Q: What is the target, and where does the binder sit?

A: It is a DUF4467 domain-containing protein from Bacteroidota, possibly just one domain. The binder, a nanobody, sits on several strands, their adjoining loops and part of a helix. All structures and binding effects here are computed, not measured.

Q: The target sequence is: MKIRFIFLFLIFFGLLSCNNKSSTEIYELVKQTEKIQIVFNTRLDKYTDITERRDIRKFDDYISEEDTPIYNCGYDGYIIFFGEQGSVRMDFNLSDDCQHVLYIFGDVLQTKKLTPDGLEYLRSLQPK

The starting nanobody is: DVQLVESGGGSVQAGGSLRLSCAASGRSFGLDRLAWFRQAPGKEREFVVAIFRYSGSTSYADSVKGRFTISVDNAKDTVYLQMNSLKPEDTAVYYCAAKYAFSRSGGEYKYWGLGTQVTVSS

Structure prediction before any mutation:
């Protein structure tokens, strides 16, 4: 059955993730990313572009693997991860009670908590 | 949860032009690869053109290259197909298709519209 096969496969990946972060969704996304673009919804005509590998790699530390509830708080902006497998759009909210990201990976909706470092970084870019 | 709706089909003389639209709705914000396919009567469905919506990279089938242009309006969640210099051989039902990056279906498009008829008469 497709669901059982996927479940067994995820258990295998989970074991690898315990031994090595290289199998996590965020790590996998970041590893294949060649450019990041950050846009705030209050300034759609302005972009922050990130092309340096060392800065792209920090995004593995900005988004945690901790799931959140599906919030109904809206979004302050989005991040585009440009890579060889295509682009992933990740929407983010920075408010005190909602601090999360939303994206699609493996055809599944993901809602993940922002880390303190990720929150601080994105807030430092927020238009005044 | 993702819906694709085509419009803009119709009848036109050979040499004419048509513009197809495909409106996406639902969780369409994450769709990255958008494409047009077509199926003529008695034939298998064939690839026409694709675009990566954020990078803008495109790929055209040889039979339409130079005559057809794909584009995206990300604010409206709509992909377009401008068809110029139409030939009777372009007569088909045209389908909009889409997928997310990192899809588990490999290279297959996961979401499909119901299609719009294009008829080119001589």
């Amino acid at each position: 059955m497709k669901i059982r096969f996927i479940f067994l496969f995820l258990i295998f990946f989970g074991l690898l993730s315990c031994n090595n972060k290289s199998s996590t969704e965020i790590y996998e996304l970041v590893k294949q990313t060649e450019k990041i673009q950050i846009v705030f919804n209050t300034r759609l005509d302005k972009y922050t572009d990130i092309t340096e590998r060392r800065d792209i790699r920090k995004f593995d530390d900005y988004i945690s693997e901790e799931d959140t509830p599906i919030y109904n708080c809206g979004y302050d902006g989005y991040i585009i991860f440009f890579g060889e497998q295509g682009s992933v759009r990740m929407d983010f909210n920075l408010s005190d009670d909602c601090q999360h990201v939303l994206y699609i990976f493996g055809d599944v909706l993901q809602t993940k908590k922002l880390t303190p470092d990720g929150l601080e970084y994105l807030r430092s870019l927020q238009p005044k | 949860d993702v819906q694709l709706v085509e419009s803009g089909g119709g009848s036109v003389q050979a040499g004419g032009s048509l513009r197809l639209s495909c409106a996406a709705s639902g969780r369409s914000f994450g769709l990255d690869r958008l494409a047009w396919f077509r199926q003529a009567p008695g034939k298998e469905r064939e690839f026409v053109v694709a675009i990566f919506r954020y990078s803008g990279s495109t790929s055209y089938a040889d039979s339409v290259k130079g005559r057809f242009t794909i584009s995206v309006d990300n604010a409206k969640d709509t992909v377009y197909l401008q068809m110029n210099s139409l030939k009777p051989e372009d007569t088909a039902v045209y389908y909009c298709a889409a997928k997310y990056a990192f899809s588990r279906s490999g290279g297959e498009y996961k979401y499909w519209g119901l299609g719009t008829q294009v008829t080119v008469s001589s």

How are residues numbered?

A: Sequentially along each chain, without an antibody numbering scheme. Edits are always to the binder, and each variant is compared with its parent, the best design so far.

Q: Does D32N/Y54R leave predicted affinity intact?

A: No, it drops sharply. In the parent, D32 in CDR1 rests on target G86 and S87 and hydrogen-bonds to the S87 backbone, while Y54 in CDR2 lies against target I80, F82, S87 and R89. The variant has no reliable modelled placement. An arginine beside target R89 may be repelled, but either edit could be responsible.

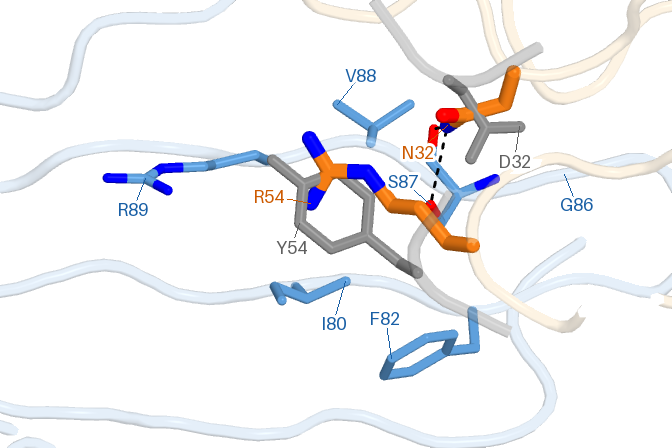
D32N/Y54R near target I80, F82, S87 and R89, with old side chains gray, new ones orange and target residues blue. Dashes in these pictures mark polar contacts in a single prediction; some don't hold up in repeat predictions, and the text doesn't count them.

Q: Is Y54N/S55D predicted to improve on the parent?

A: No, it is a step backward. N54 keeps target I80 and F82 and hydrogen-bonds to S87, but loses R89. Binder S55 leans on target F82, which D55 only grazes. Polar replacements probably suit this hydrophobic patch poorly.

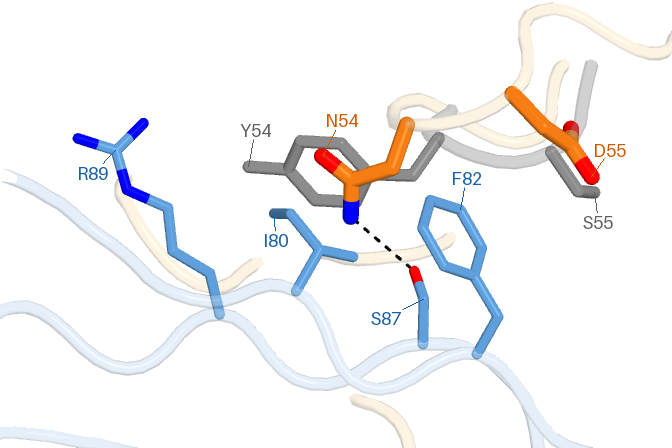
Y54N/S55D with target I80, F82, S87 and R89.

Q: Does Y54F/S55A hold the target more firmly in the model?

A: No, about as firmly, so the parent stays. F54 keeps the tyrosine's partners, and A55 still meets target F82. Neither hydroxyl seems necessary.

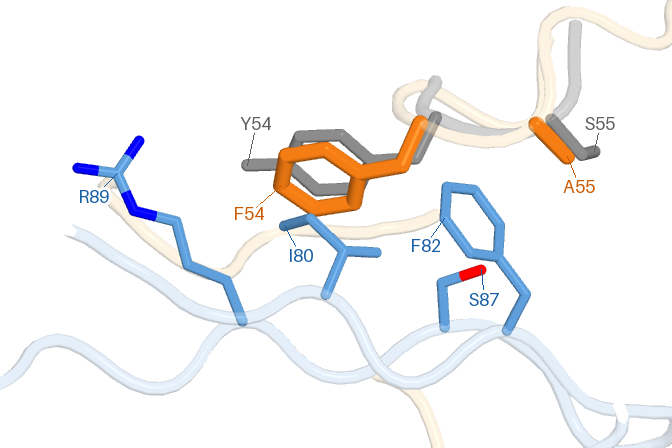
Y54F/S55A with target I80, F82, S87 and R89.

Q: Is R33T/A101V predicted to be harmful or helpful?

A: Very harmful. In the parent, R33 in CDR1 hydrogen-bonds to the backbone of target Q85, and A101 in CDR3 sits against target G86. The variant finds no dependable position on the target. Threonine may be too short for that bond, or valine too bulky against the loop.

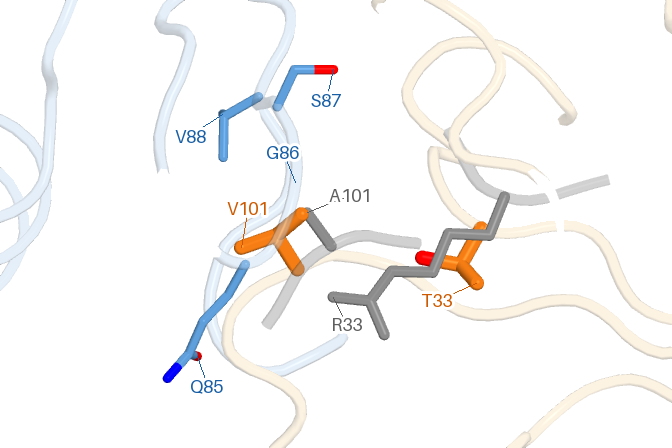
R33T/A101V with target Q85, G86, S87 and V88.

Q: True or false: Y54F/E108K changes predicted binding very little.

A: False; it improves, and this variant becomes the parent. F54 retains the tyrosine's contacts, while binder F29 gains target Y103 and L109. Position 108 in CDR3 has no lasting contact with either side chain. Since Y54F was neutral alongside S55A, the charge reversal may contribute, perhaps by favoring approach to acidic target D107, but it is never tested alone.

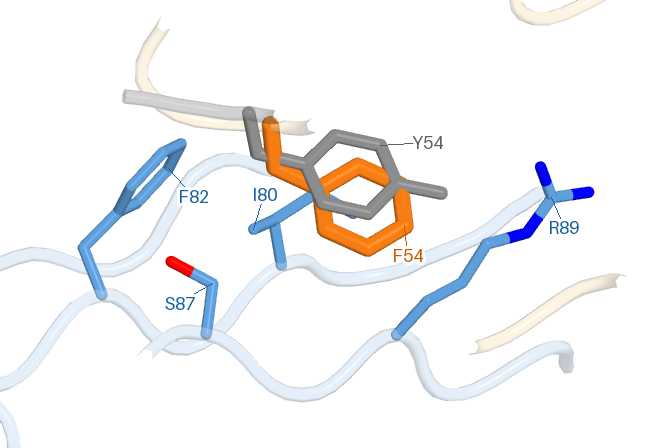
Y54F with target I80, F82, S87 and R89.

Q: Would S28A/F52R help or hurt the modelled interaction?

A: Neither, really, and the parent stays. Position 28 in CDR1 makes no steady contact either way. In CDR2, R52 adds a hydrogen bond to the backbone of target E84, where F52 has no stable partner in this parent. Binder K110 packs less against target D107, possibly offsetting that gain.

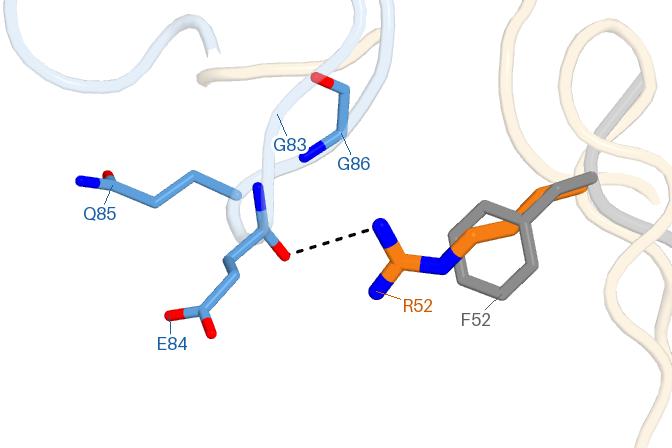
F52R beside target G83, E84, Q85 and G86.

Q: Does S55V/F102M preserve predicted affinity?

A: No, it drops. V55 still touches target F82. In CDR3, F102 nestles among target L29, Q32, Q85, V88 and F105, with a backbone-to-backbone hydrogen bond to G106. M102 keeps that bond but loses L29 and V88. The ring probably fills this pocket better than a flexible chain, though S55V may share the blame.

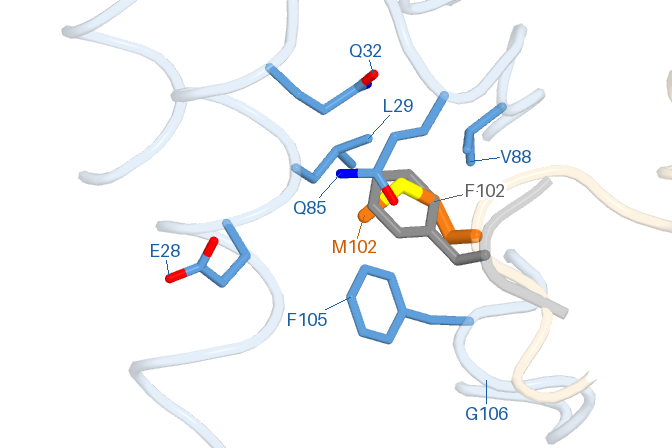
F102M among target L29, Q32, Q85, V88, F105 and G106.

Q: Is S28A/L34F a predicted improvement?

A: Yes, and both edits carry forward into the new parent. Neither CDR1 position touches the target steadily, before or after, although binder Y100 gains contact with target D107. F34 might support the loops from within the nanobody, but the contacts do not settle the cause or which edit matters.

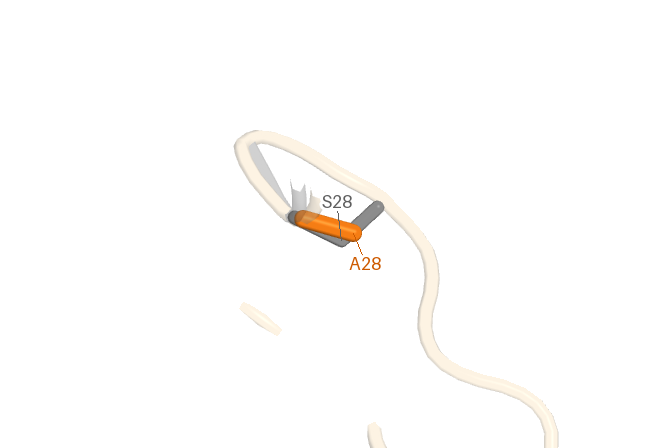
S28A, with no target residue near enough to be drawn.

Q: Is the target expected to be bound more firmly with D32Y/R104H?

A: No, far less firmly. Y32 still covers target G86 and S87 but loses the hydrogen bond to the S87 backbone. In CDR3, H104 keeps its own backbone bond to target D107 but loses arginine's bond to the G106 backbone. Binder F54 and S55 also lose contacts, suggesting that the disturbance spreads to CDR2.

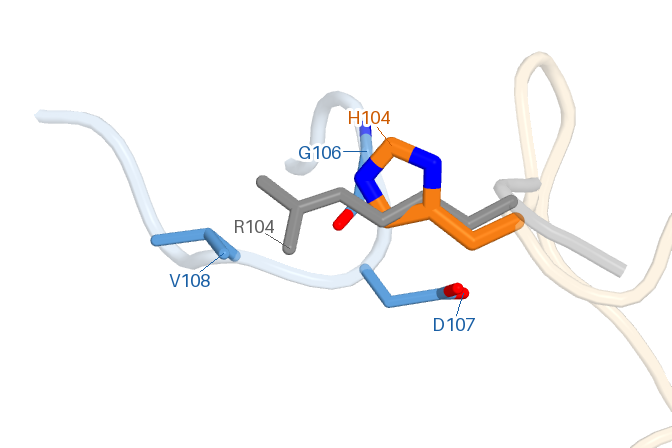
R104H with target G106, D107 and V108.

Q: Is S103N/R104M harmful or helpful to the modelled complex?

A: Harmful. Binder S103 hydrogen-bonds to target D107, which N103 scarcely reaches. M104 still lies against target G106, but its side chain cannot donate the hydrogen bond arginine makes there. Binder F102 also loses target L29. These polar links may help seat CDR3.

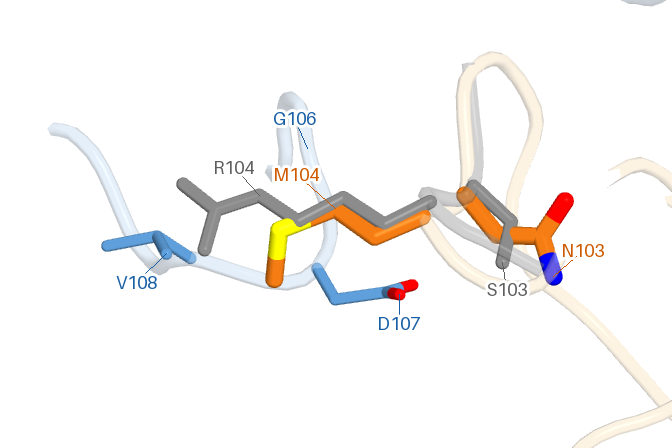
S103N/R104M with target G106, D107 and V108.

Q: True or false: F29L/Y111F makes little difference to predicted binding.

A: False; it deteriorates greatly. F29 in CDR1 spreads across target R89, L102, Y103, I104 and L109, whereas the leucine merely brushes R89. Position 111 in CDR3 has no steady target contact either way. Losing the broad ring is the likelier cause, though an indirect effect of Y111F remains possible.

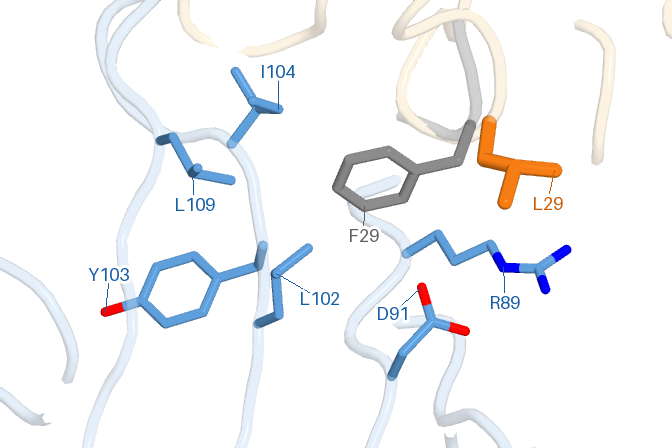
F29L with target R89, L102, Y103, I104 and L109.

Q: Would S55I/R104W be expected to help or hurt?

A: Hurt, badly. W104 keeps arginine's hydrogen bonds to target G106 and D107 and adds contact with F105. I55 touches target F82 as serine does, but binder F54 loses F82. Crowding by isoleucine or the loss of positive charge near D107 could outweigh the added contact.

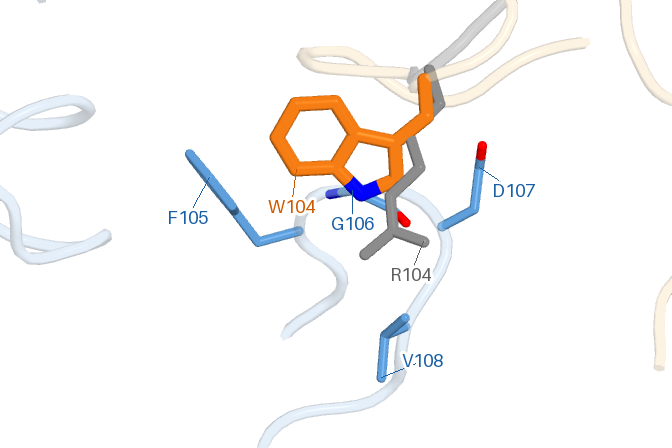
R104W with target F105, G106, D107 and V108.

Q: Does predicted affinity survive Y100S/K110Y?

A: No, it falls steeply. In CDR3, Y100 lies against target I104 and D107, and K110 forms a salt bridge with D107. S100 hydrogen-bonds to D107 but gives up I104, and Y110 has no lasting contact. The new bond apparently cannot replace both the ring and the charge pair.

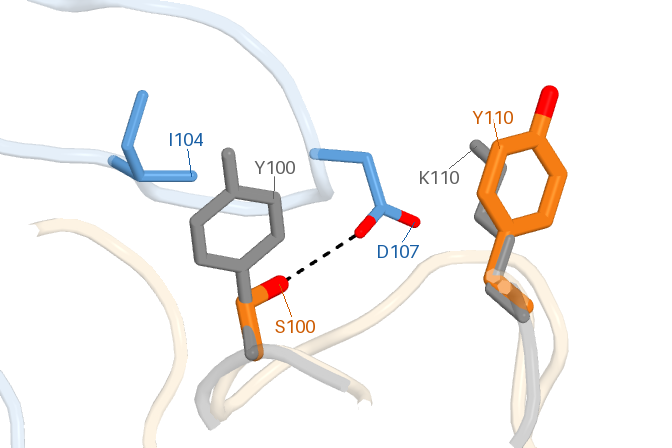
Y100S/K110Y with target I104 and D107.

Q: Does R27F/S105I improve on the parent in the predictions?

A: No, it is a setback. F27 in CDR1 meets target L109 as arginine does, while I105 in CDR3 loses serine's faint contact with target D107. Binder F29 loses target I104 and L109, and binder Y100 loses D107, so the edits may unsettle neighboring contacts.

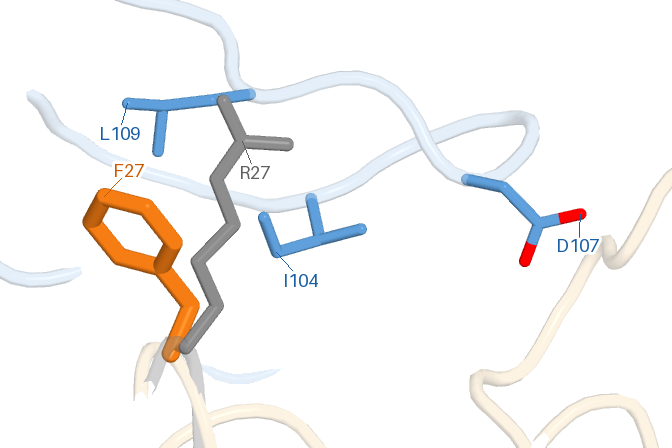
R27F with target I104, D107 and L109.

Q: Does S55N/Y100L give a firmer modelled grip?

A: No, a much weaker one. N55 still meets target F82, and L100 still meets target I104 and D107, so the contacts do not explain the loss.

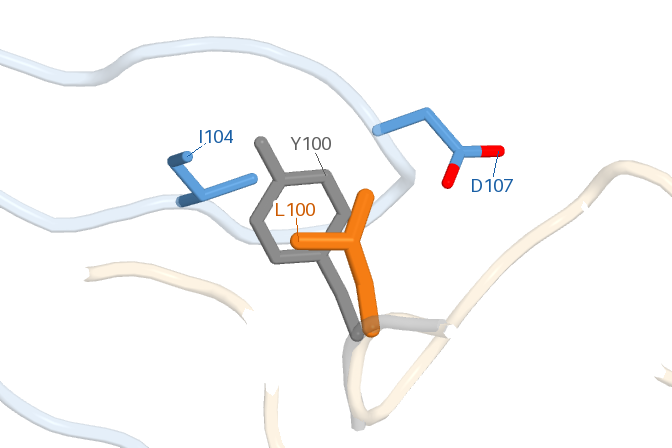
Y100L with target I104 and D107.

Q: Which design is best overall?

A: The one carrying S28A/L34F/Y54F/E108K. It is predicted to bind far better than the start, with moderate confidence in its interface. Its sequence is: DVQLVESGGGSVQAGGSLRLSCAASGRAFGLDRFAWFRQAPGKEREFVVAIFRFSGSTSYADSVKGRFTISVDNAKDTVYLQMNSLKPEDTAVYYCAAKYAFSRSGGKYKYWGLGTQVTVSS

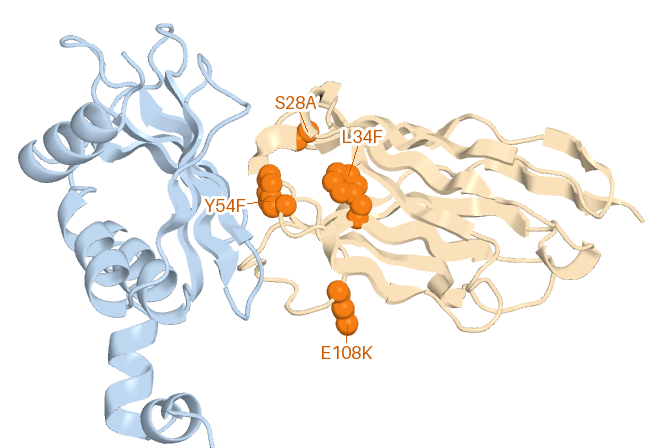
The final complex, with the target pale blue, the binder pale orange and side chains that differ from the start as orange spheres.

Q: What does this target want from a binder?

A: The predictions favor aromatic rings at four binder positions: F29 across target L102, Y103, I104 and L109; phenylalanine or tyrosine at 54 against target I80 and F82; Y100 on target I104; and F102 in the pocket containing target L29, V88 and F105.

They also favor keeping the binder's polar anchors: D32 to the target S87 backbone, R104 to the target G106 backbone, and S103 and the positive K110 to target D107. Small side chains fit at binder 55 and 101. Binder A28, F34 and K108 accompany predicted gains without steady target contact.

Because edits come in pairs, individual roles remain inferences. On that basis, the predictions argue against replacing the rings with nonaromatic side chains, enlarging position 55, or trading the polar anchors for hydrophobic bulk.